Designing an antibody against a CoA-binding domain

Our target is a CoA-binding domain-containing protein. The site is a patch of loops and neighbouring helices, with adjacent arginines, some nonpolar surface and several acidic residues.

Here is the target sequence: MYGDEAAVRKILTGLGDTWAIVGLSSNQRRAAYGVAEVLQRYGKRVVPVHPKAETVHGEQGYASLADIPFDVDVVDVFVNSDLAGAVADEAVSKGAKAVWFQLDVIDEAAYDRTRAAGLEMVMDRCPAIEIPRLG

We start from this antibody Fv: VH: QVQLQESGPGLVEPSGTLSLTCAVSGGSFDYFSTETWVRQTPGTGLEWIGEIFNNGYINYNPSLKSRVTISVDKSKNQFSLKLSSVIAADTAAYYCARHNLLPPDSDYWGQGTLVTVSS VL: DIQMTQSPSSLSASVGDRVSITCRASQNAYNFRNWYQQKPGKAPKLLINAVRKLQSGVPSRVSGSGSGTDFTLTISSLQSEDFATYYCQQYDDKTVTFGQGTKVEIK

Computed backbone of the complex, before any changes:
């Protein structure tokens, strides 16, 4: 588990509210669908990112991070660990402030290089679990 | 720990309605779980009937969709299956299950209940 | 609708044997594949999620592999507790389907 309680709190409360959710589609069986709704209820702007570019939870989707025509604060990654590192690199290029890898998404090399680029990062964490723990 | 238990009549007349309830104990409905019905015969194996999500969205097996209703009573911590216009081929063991949508992936199954369609 | 075809429908094996069960999907369902084990009189038990992720408590002799339309469950050294019926499952977008099952019997 990478990232301590301070990093989690900073990303959830201190780095802005625009979250690009990579792996978010209209498929309700995927965790990204429910977690995006939790983030919206917490006051975040969710931006769906998925090849299908679907509108999800009332938000216009995009096929890639590069296609988003505005700045994002946090890139939240639901794609599997084999693909997640490339998404983190894209988040750095997009100018994000943080990268968040979801539960069971782990890439230690990507963690190290993302942190070296100056971004906050956590892995193997979920906002739906962490938000209730903020006190 | 979460436990699931099917209940309902074990015998249903042809053209009638099969009606089962799954009682969930050891936990409430989780925002990130689905409630599922599956049935099985010795000859045909496992057949998914459908699922209901915490937000009320439902997916049904297309072959059963015209005859099936799944519902949830969150106040009783129960979910239900109704299958209308039953025929002999609907005779099966019926299982309820809960699947977690967040890793680590896990599921919980009831013990199963046999429902026979016979006059 | 994604149809799942398992082979073989049954096999006989001895303790210590390596066995493999294959599952073919009618179309690509990506990584949305599970393997279940079921013993007589009991509910199915999830063994493998997402093609190759072993569930807690599943011994390392059990493994999953494959991609595209073809997936394989392998038991590298069969033990007495492995004699059961095995089902593959796909759980892509709107439907969930199981294979027909493979009964693994004592030789």
């Amino acid at each position: 588990m990478y990232g301590d309680e301070a990093a989690v709190r900073k990303i959830l409360t201190g780095l802005g509210d625009t979250w690009a959710i990579v792996g978010l589609s209209s498929n309700q069986r995927r965790a990204a669908y429910g977690v995006a709704e939790v983030l919206q209820r917490y006051g975040k702007r969710v931006v769906p990112v998925h090849p299908k570019a679907e509108t999800v939870h009332g938000e216009q989707g995009y096929a890639s991070l590069a296609d988003i025509p505005f700045d994002v604060d946090v890139v939240d990654v639901f794609v599997n660990s084999d693909l997640a590192g490339a998404v983190a690199d894209e988040a750095v290029s997009k100018g994000a402030k943080a990268v968040w890898f979801q539960l069971d998404v782990i890439d230690e090399a990507a963690y190290d290089r993302t942190r070296a680029a100056g971004l906050e990062m956590v892995m193997d964490r979920c906002p739906a679990i962490e938000i209730p723990r903020l006190g | 720990q979460v436990q699931l238990q099917e209940s309902g009549p074990g015998l249903v007349e042809p053209s009638g309605t099969l009606s089962l309830t799954c009682a969930v104990s050891g936990g409430s409905f989780d925002y990130f779980s689905t409630e599922t019905w599956v049935r099985q015969t010795p000859g045909t194996g496992l057949e998914w009937i459908g699922e209901i999500f915490n937000n009320g969205y439902i997916n049904y097996n297309p072959s059963l969709k015209s005859r099936v209703t799944i519902s949830v009573d969150k106040s009783k911590n129960q979910f239900s299956l109704k299958l209308s216009s039953v025929i002999a081929a609907d005779t099966a063991a019926y299982y309820c299950a809960r699947h977690n949508l967040l890793p680590p992936d896990s599921d919980y199954w009831g013990q199963g209940t046999l429902v026979t369609v016979s006059s | 609708d994604i149809q799942m075809t398992q082979s073989p429908s049954s096999l006989s094996a001895s303790v210590g044997d390596r066995v493999s069960i294959t599952c073919r999907a009618s179309q690509n369902a990506y990584n949305f594949r599970n393997w279940y084990q079921q013993k007589p009189g009991k509910a199915p038990k999830l063994l493998i999620n997402a093609v190759r992720k072993l569930q807690s408590g599943v011994p390392s002799r059990v493994s999953g592999s494959g991609s595209g339309t073809d997936f394989t469950l392998t038991i590298s050294s069969l033990q007495s507790e492995d004699f059961a019926t095995y089902y593959c499952q796909q759980y892509d977008d709107k439907t969930v389907t199981f294979g027909q099952g493979t009964k693994v019997e004592i030789k």

All the structures and binding effects here are inferred by computation, and none is measured. Antibody residues are marked HC or LC, for heavy or light chain, and numbered sequentially along each; unmarked residues are the target's. Each design is made from the best so far, which we call the template.

We begin with HC Y31R/LC D93S. HC Tyr31 rests against Gly34 and Val38 and hydrogen-bonds to Glu37, while LC Asp93 makes a backbone hydrogen bond to Arg29. The modelled interaction gets stronger, and this becomes the template. HC Arg31 keeps the packing and forms a salt bridge with Glu37, though it sits near the like-charged Arg41. LC Ser93 keeps the backbone bond. The new charge pair may help, but either change could be responsible.

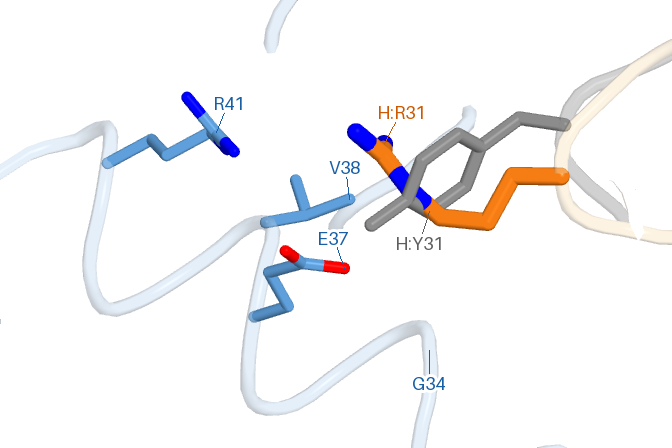
HC Y31R beside Gly34, Glu37, Val38 and Arg41, with the old side chain gray, the new one orange and target residues blue. Here and below, any dashes link polar atoms that lie close in one sampled model; some don't hold up in repeat predictions, and the text doesn't count them.

Next comes HC F53N/Y57Q/P103V. HC Phe53 lies against Gln28 and Arg29, HC Tyr57 against Gln28, and HC Pro103 against Leu103 and Asp104. The modelled interaction gets much weaker, so we keep the template. The antibody cannot be placed reliably, leaving its contacts unknown. Losing broad aromatic surfaces and a loop-stiffening proline could both contribute.

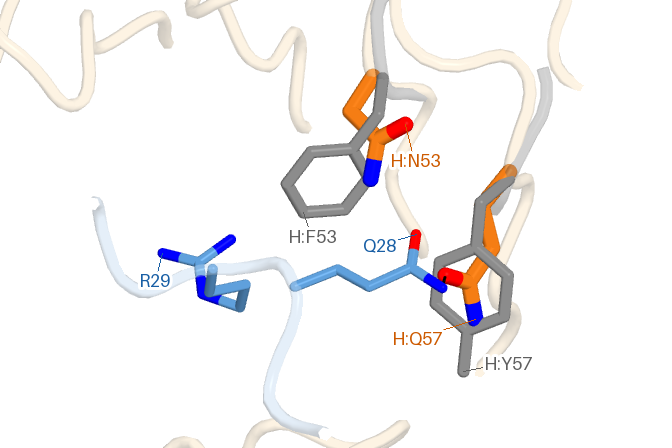
HC F53N/Y57Q with Gln28 and Arg29.

Now take LC F32D, replacing a ring that leans on Arg30. The modelled interaction strengthens, and we carry the change forward. LC Asp32 makes a salt bridge with Arg30 and a hydrogen bond to Asn27. Elsewhere, LC Tyr30 gains contact with His50 and Pro51, while HC Arg31 leaves Gly34 and LC Asp92 loses backbone bonds to Asn27 and Arg30. Pairing with the arginine's charge probably suits this spot better than covering it with a ring.

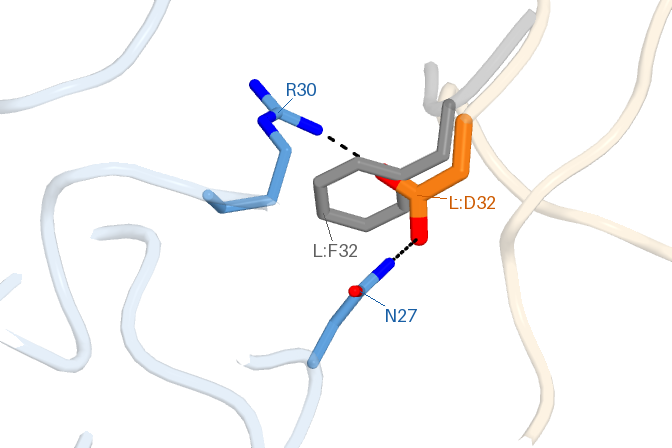
LC F32D with Asn27 and Arg30, the old binder overlaid on the new pose.

In LC D32A/S93F, we change that aspartate, partner of Asn27 and Arg30, and the serine whose backbone bonds to Arg29. The result is a far weaker modelled interaction, and the template stays. No dependable arrangement emerges. Alanine cannot make the salt bridge and phenylalanine may crowd the loop, but we cannot separate their effects.

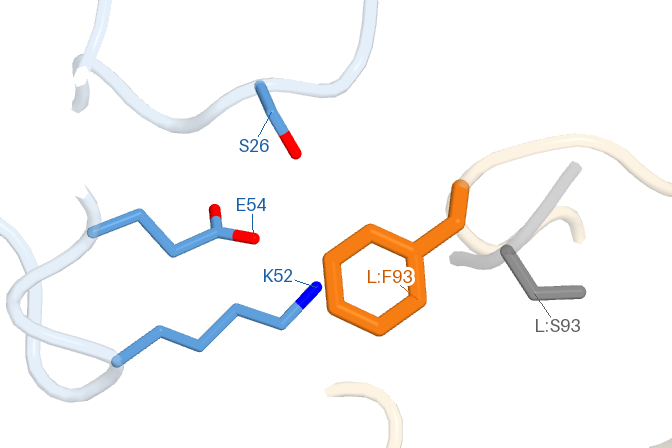
LC S93F with Ser26, Lys52 and Glu54, the variant overlaid on the earlier pose.

Consider HC E51W/HC N55Q/LC D92A. HC Glu51 pairs with Arg29, HC Asn55 hydrogen-bonds to Gln28, and LC Asp92 pairs with Lys52. The modelled interaction weakens sharply, and we drop these changes. HC Trp51 touches Gln28 and Arg29, HC Gln55 finds no lasting partner, and LC Ala92 holds Lys52 through a backbone bond. Despite new packing elsewhere, Arg29 loses contacts with HC Phe53, LC Tyr91 and LC Val96. Added bulk seems a poor substitute for the lost charge pairs.

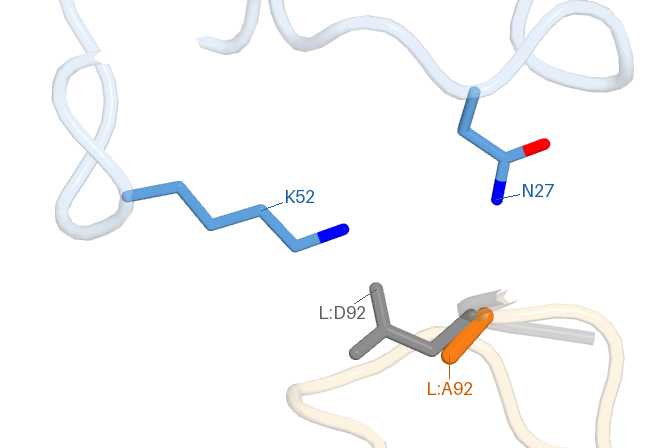
LC D92A with Asn27 and Lys52.

We turn to LC Y91N. This tyrosine packs against Arg29 and Arg30, and its backbone bonds to Asn27 and Arg29. The modelled interaction is about the same, so the template stands. LC Asn91 retains all but the Arg30 packing, and LC Asn49 picks up a hydrogen bond to Arg30. The ring appears dispensable when those other contacts hold.

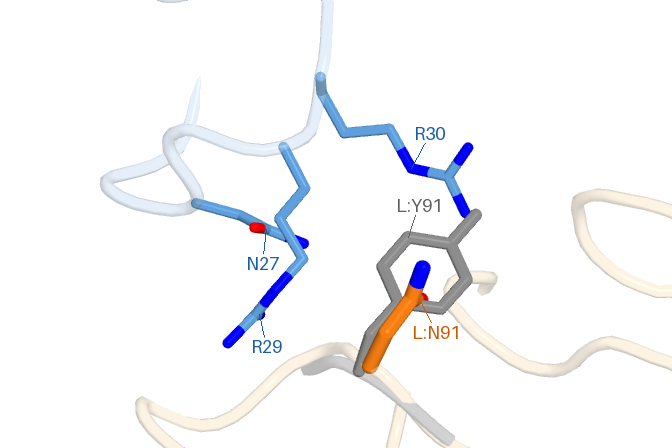
LC Y91N with Asn27, Arg29 and Arg30.

Our next design is HC R31Y/HC L102N/LC S93N. In the current template, HC Arg31 merely sits near Arg41, HC Leu102 grazes Ala31, Val35, Leu103 and Cys126, and LC Ser93 has its backbone bond to Arg29. The modelled interaction gets weaker, and nothing is kept. HC Tyr31 recovers contacts with Gly34, Glu37 and Val38, and HC Asn102 meets Leu103. However, LC Asn93 only brushes Asn27, and both it and LC Tyr91 lose their backbone bonds to Arg29. Those losses, or an amide in nonpolar surroundings, may outweigh the gains.

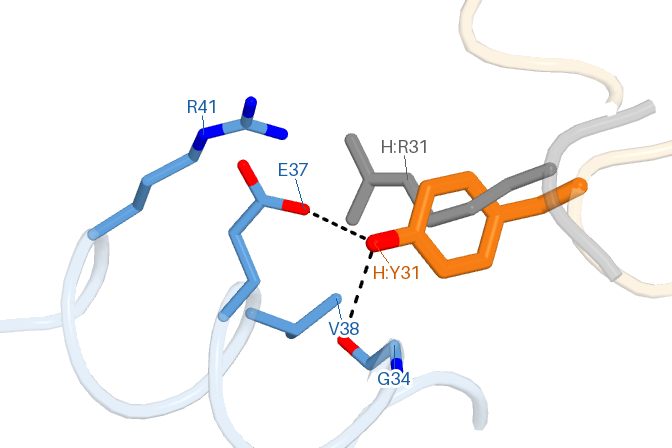
HC R31Y with Gly34, Glu37, Val38 and Arg41.

LC Y91F removes just the hydroxyl from the tyrosine that contacts Asn27, Arg29 and Arg30. This leaves the modelled interaction essentially unchanged, and the template keeps tyrosine. LC Phe91 packs against all those residues and retains the backbone bond to Asn27, though not to Arg29. The hydroxyl apparently adds little.

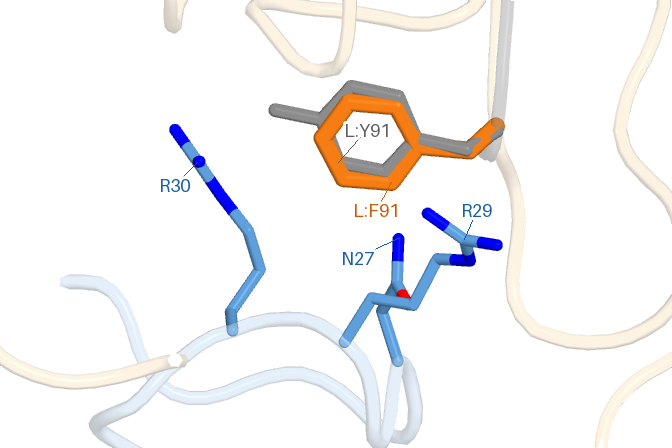
LC Y91F with Asn27, Arg29 and Arg30.

Then we have HC E51D/HC P103K/LC D92E. The original acids pair with Arg29 and Lys52 respectively, and the proline sits against Leu103 and Asp104. The modelled interaction holds roughly level, and we stay with the template. Both salt bridges survive. HC Lys103 makes no consistent contact, but HC Leu101 now meets Ala31 and HC Leu102 meets Cys126. Charge may matter more than length at these acidic positions, although opposing effects could be cancelling.

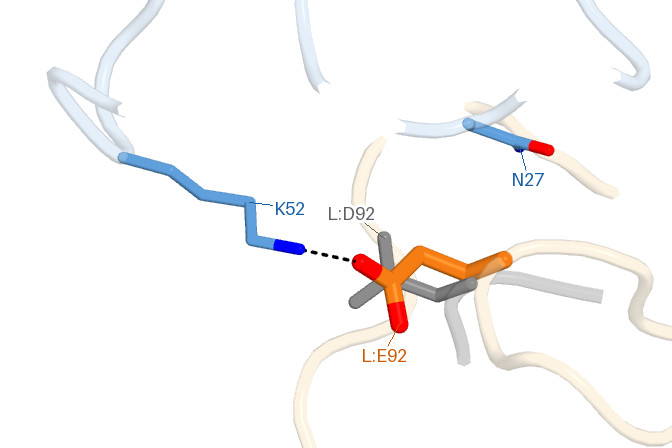
LC D92E with Asn27 and Lys52.

Now look at HC F32W/HC P104E/LC R33L. HC Phe32 covers Gly34, Val35 and Ala128, while neither HC Pro104 nor LC Arg33 has a regular target partner. Here the modelled interaction grows stronger, and all three changes enter the template. HC Trp32 also reaches Val38. HC Glu104 packs against Arg30 and Ala31, forming a salt bridge with the former and a hydrogen bond to the latter's backbone. LC Leu33 still has no stable contact. Broader nonpolar cover and another acid at Arg30 are both plausible reasons, though neither is tested alone.

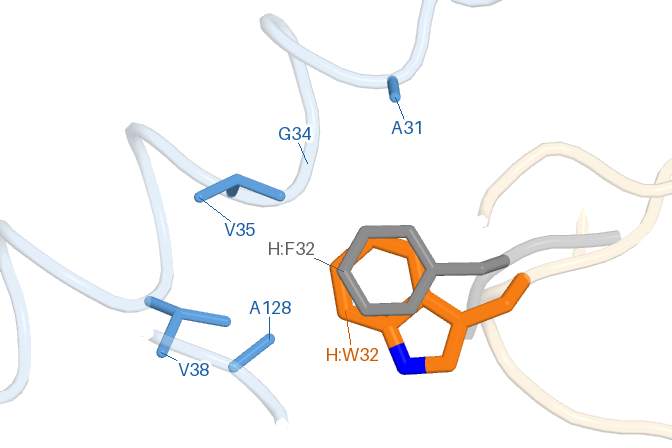
HC F32W with Ala31, Gly34, Val35, Val38 and Ala128.

With LC Y91R, we return to the tyrosine lying along Asn27, Arg29 and Arg30. The modelled interaction weakens, so tyrosine remains. LC Arg91 still bonds to Asn27 and touches Arg29, but brings positive charge close to that arginine. Backbone bonds to Arg29 disappear here and at LC Ser93 and LC Lys94, as does the bridge from LC Asp92 to Lys52. Since asparagine and phenylalanine are tolerated, repulsion is a likelier cause than loss of the tyrosine.

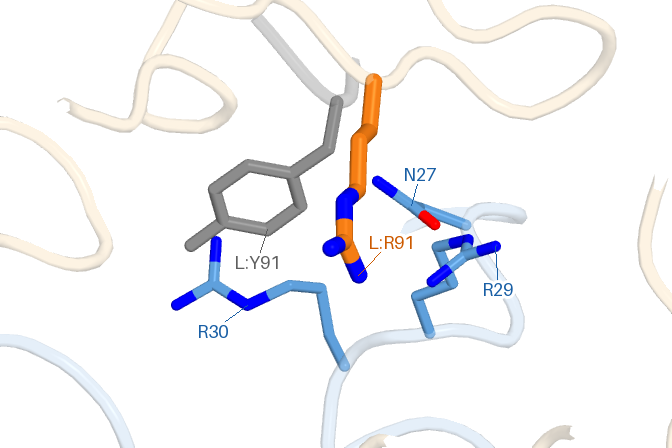
LC Y91R with Asn27, Arg29 and Arg30.

Next is HC R31W/HC F53S/LC Y91F. In this template HC Arg31 pairs with Glu37, HC Phe53 covers Gln28 and Arg29, and LC Tyr91 contacts Asn27, Arg29 and Arg30. The modelled interaction comes out much weaker, and we set the design aside. HC Trp31 settles against Gly34, Val35 and Ala128, HC Ser53 has no lasting contact, and LC Phe91 packs without its backbone bonds. HC Asn55 also lets go of Gln28. Because LC Y91F is neutral alone in an earlier template, suspicion falls on the heavy-chain changes.

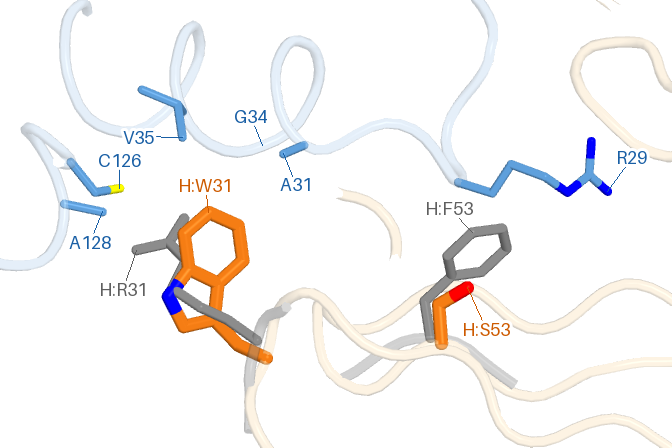
HC R31W/F53S with Arg29, Ala31, Gly34, Val35, Cys126 and Ala128, the old binder overlaid on the new pose.

Another combination is HC R31K/LC Y91F/LC D92Y, changing the partner of Glu37, the same tyrosine beside Arg29 and Arg30, and the partner of Lys52. The modelled interaction becomes far weaker, leaving the template in place. HC Lys31 stays near Arg41 without bridging to Glu37. LC Phe91 contacts only Arg29, and LC Tyr92 trades the Lys52 bridge for a backbone bond to Asn27. The lost charge pairs may explain the decline.

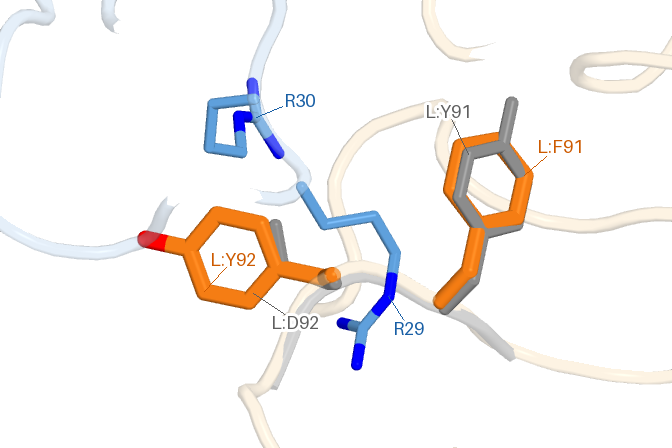
LC Y91F/D92Y with Arg29 and Arg30, the old binder overlaid on the new pose.

Take LC D32Y/K53Y/S93W. LC Asp32 engages Asn27 and Arg30, LC Lys53 pairs with Asp104, and LC Ser93 bonds through its backbone to Arg29. We get a much weaker modelled interaction and keep none of it. The placement is too uncertain to read contacts from. As with LC D32A/S93F, acid removal comes with added bulk at LC position 93, and either could be at fault.

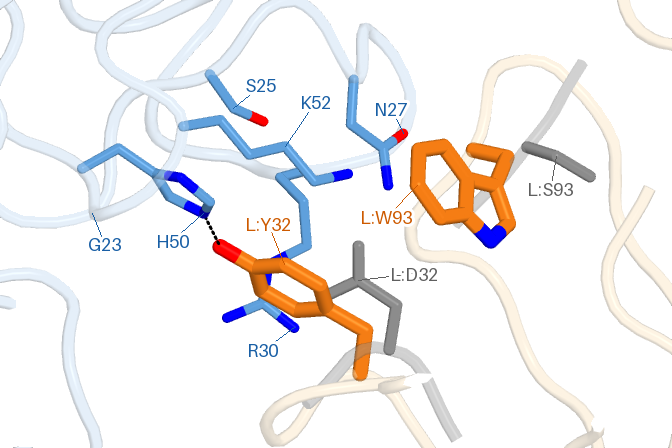
LC D32Y/S93W with Gly23, Ser25, Asn27, Arg30, His50 and Lys52.

LC K53A trims the lysine that lies against Asp104 and forms a salt bridge with it. The modelled interaction stays much the same, and the template is retained. LC Ala53 has no persistent contact, so that bridge seems to contribute little, perhaps because water satisfies those charges about as well.

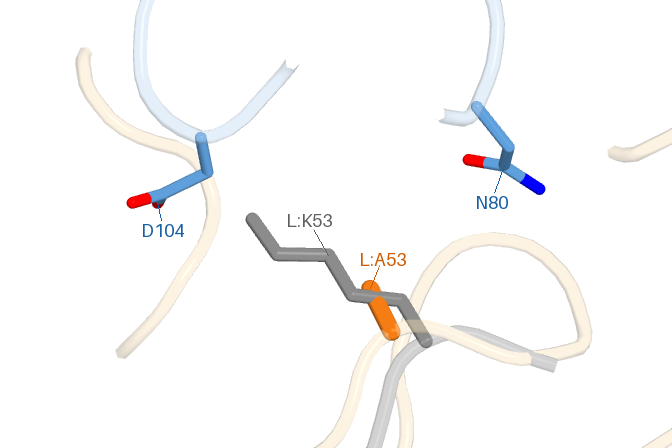
LC K53A with Asn80 and Asp104.

The best design overall therefore carries HC Y31R/F32W/P104E and LC F32D/R33L/D93S. Its modelled interaction is much stronger than the starting antibody's, and its interface is predicted with confidence.

Its sequence is: VH: QVQLQESGPGLVEPSGTLSLTCAVSGGSFDRWSTETWVRQTPGTGLEWIGEIFNNGYINYNPSLKSRVTISVDKSKNQFSLKLSSVIAADTAAYYCARHNLLPEDSDYWGQGTLVTVSS VL: DIQMTQSPSSLSASVGDRVSITCRASQNAYNDLNWYQQKPGKAPKLLINAVRKLQSGVPSRVSGSGSGTDFTLTISSLQSEDFATYYCQQYDSKTVTFGQGTKVEIK

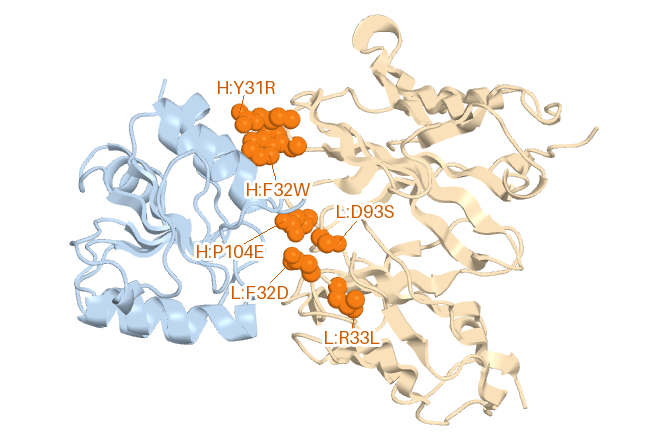
The whole final complex, with the target pale blue, the binder pale orange and side chains that differ from the start as orange spheres.

So what does this target want? The predictions favor acids facing its basic loops: LC Asp32 and HC Glu104 at Arg30, HC Glu51 at Arg29, and LC Asp92 at Lys52. Of these, only LC Asp32 is supported by a change made alone. On the evidence of combined changes, they also favor HC Trp32 over the nonpolar patch around Val35, HC Phe53 against Gln28 and Arg29, and HC Arg31 near Glu37.

The light chain holds Asn27 and Arg29 partly through its backbone, where a small residue at LC position 93 appears to suit. LC position 91 accepts tyrosine, phenylalanine or asparagine, and LC Lys53 looks optional. The predictions argue against placing positive charge beside Arg29, and against combinations that remove the acids, strip the ring from HC position 53 or put bulk at LC position 93.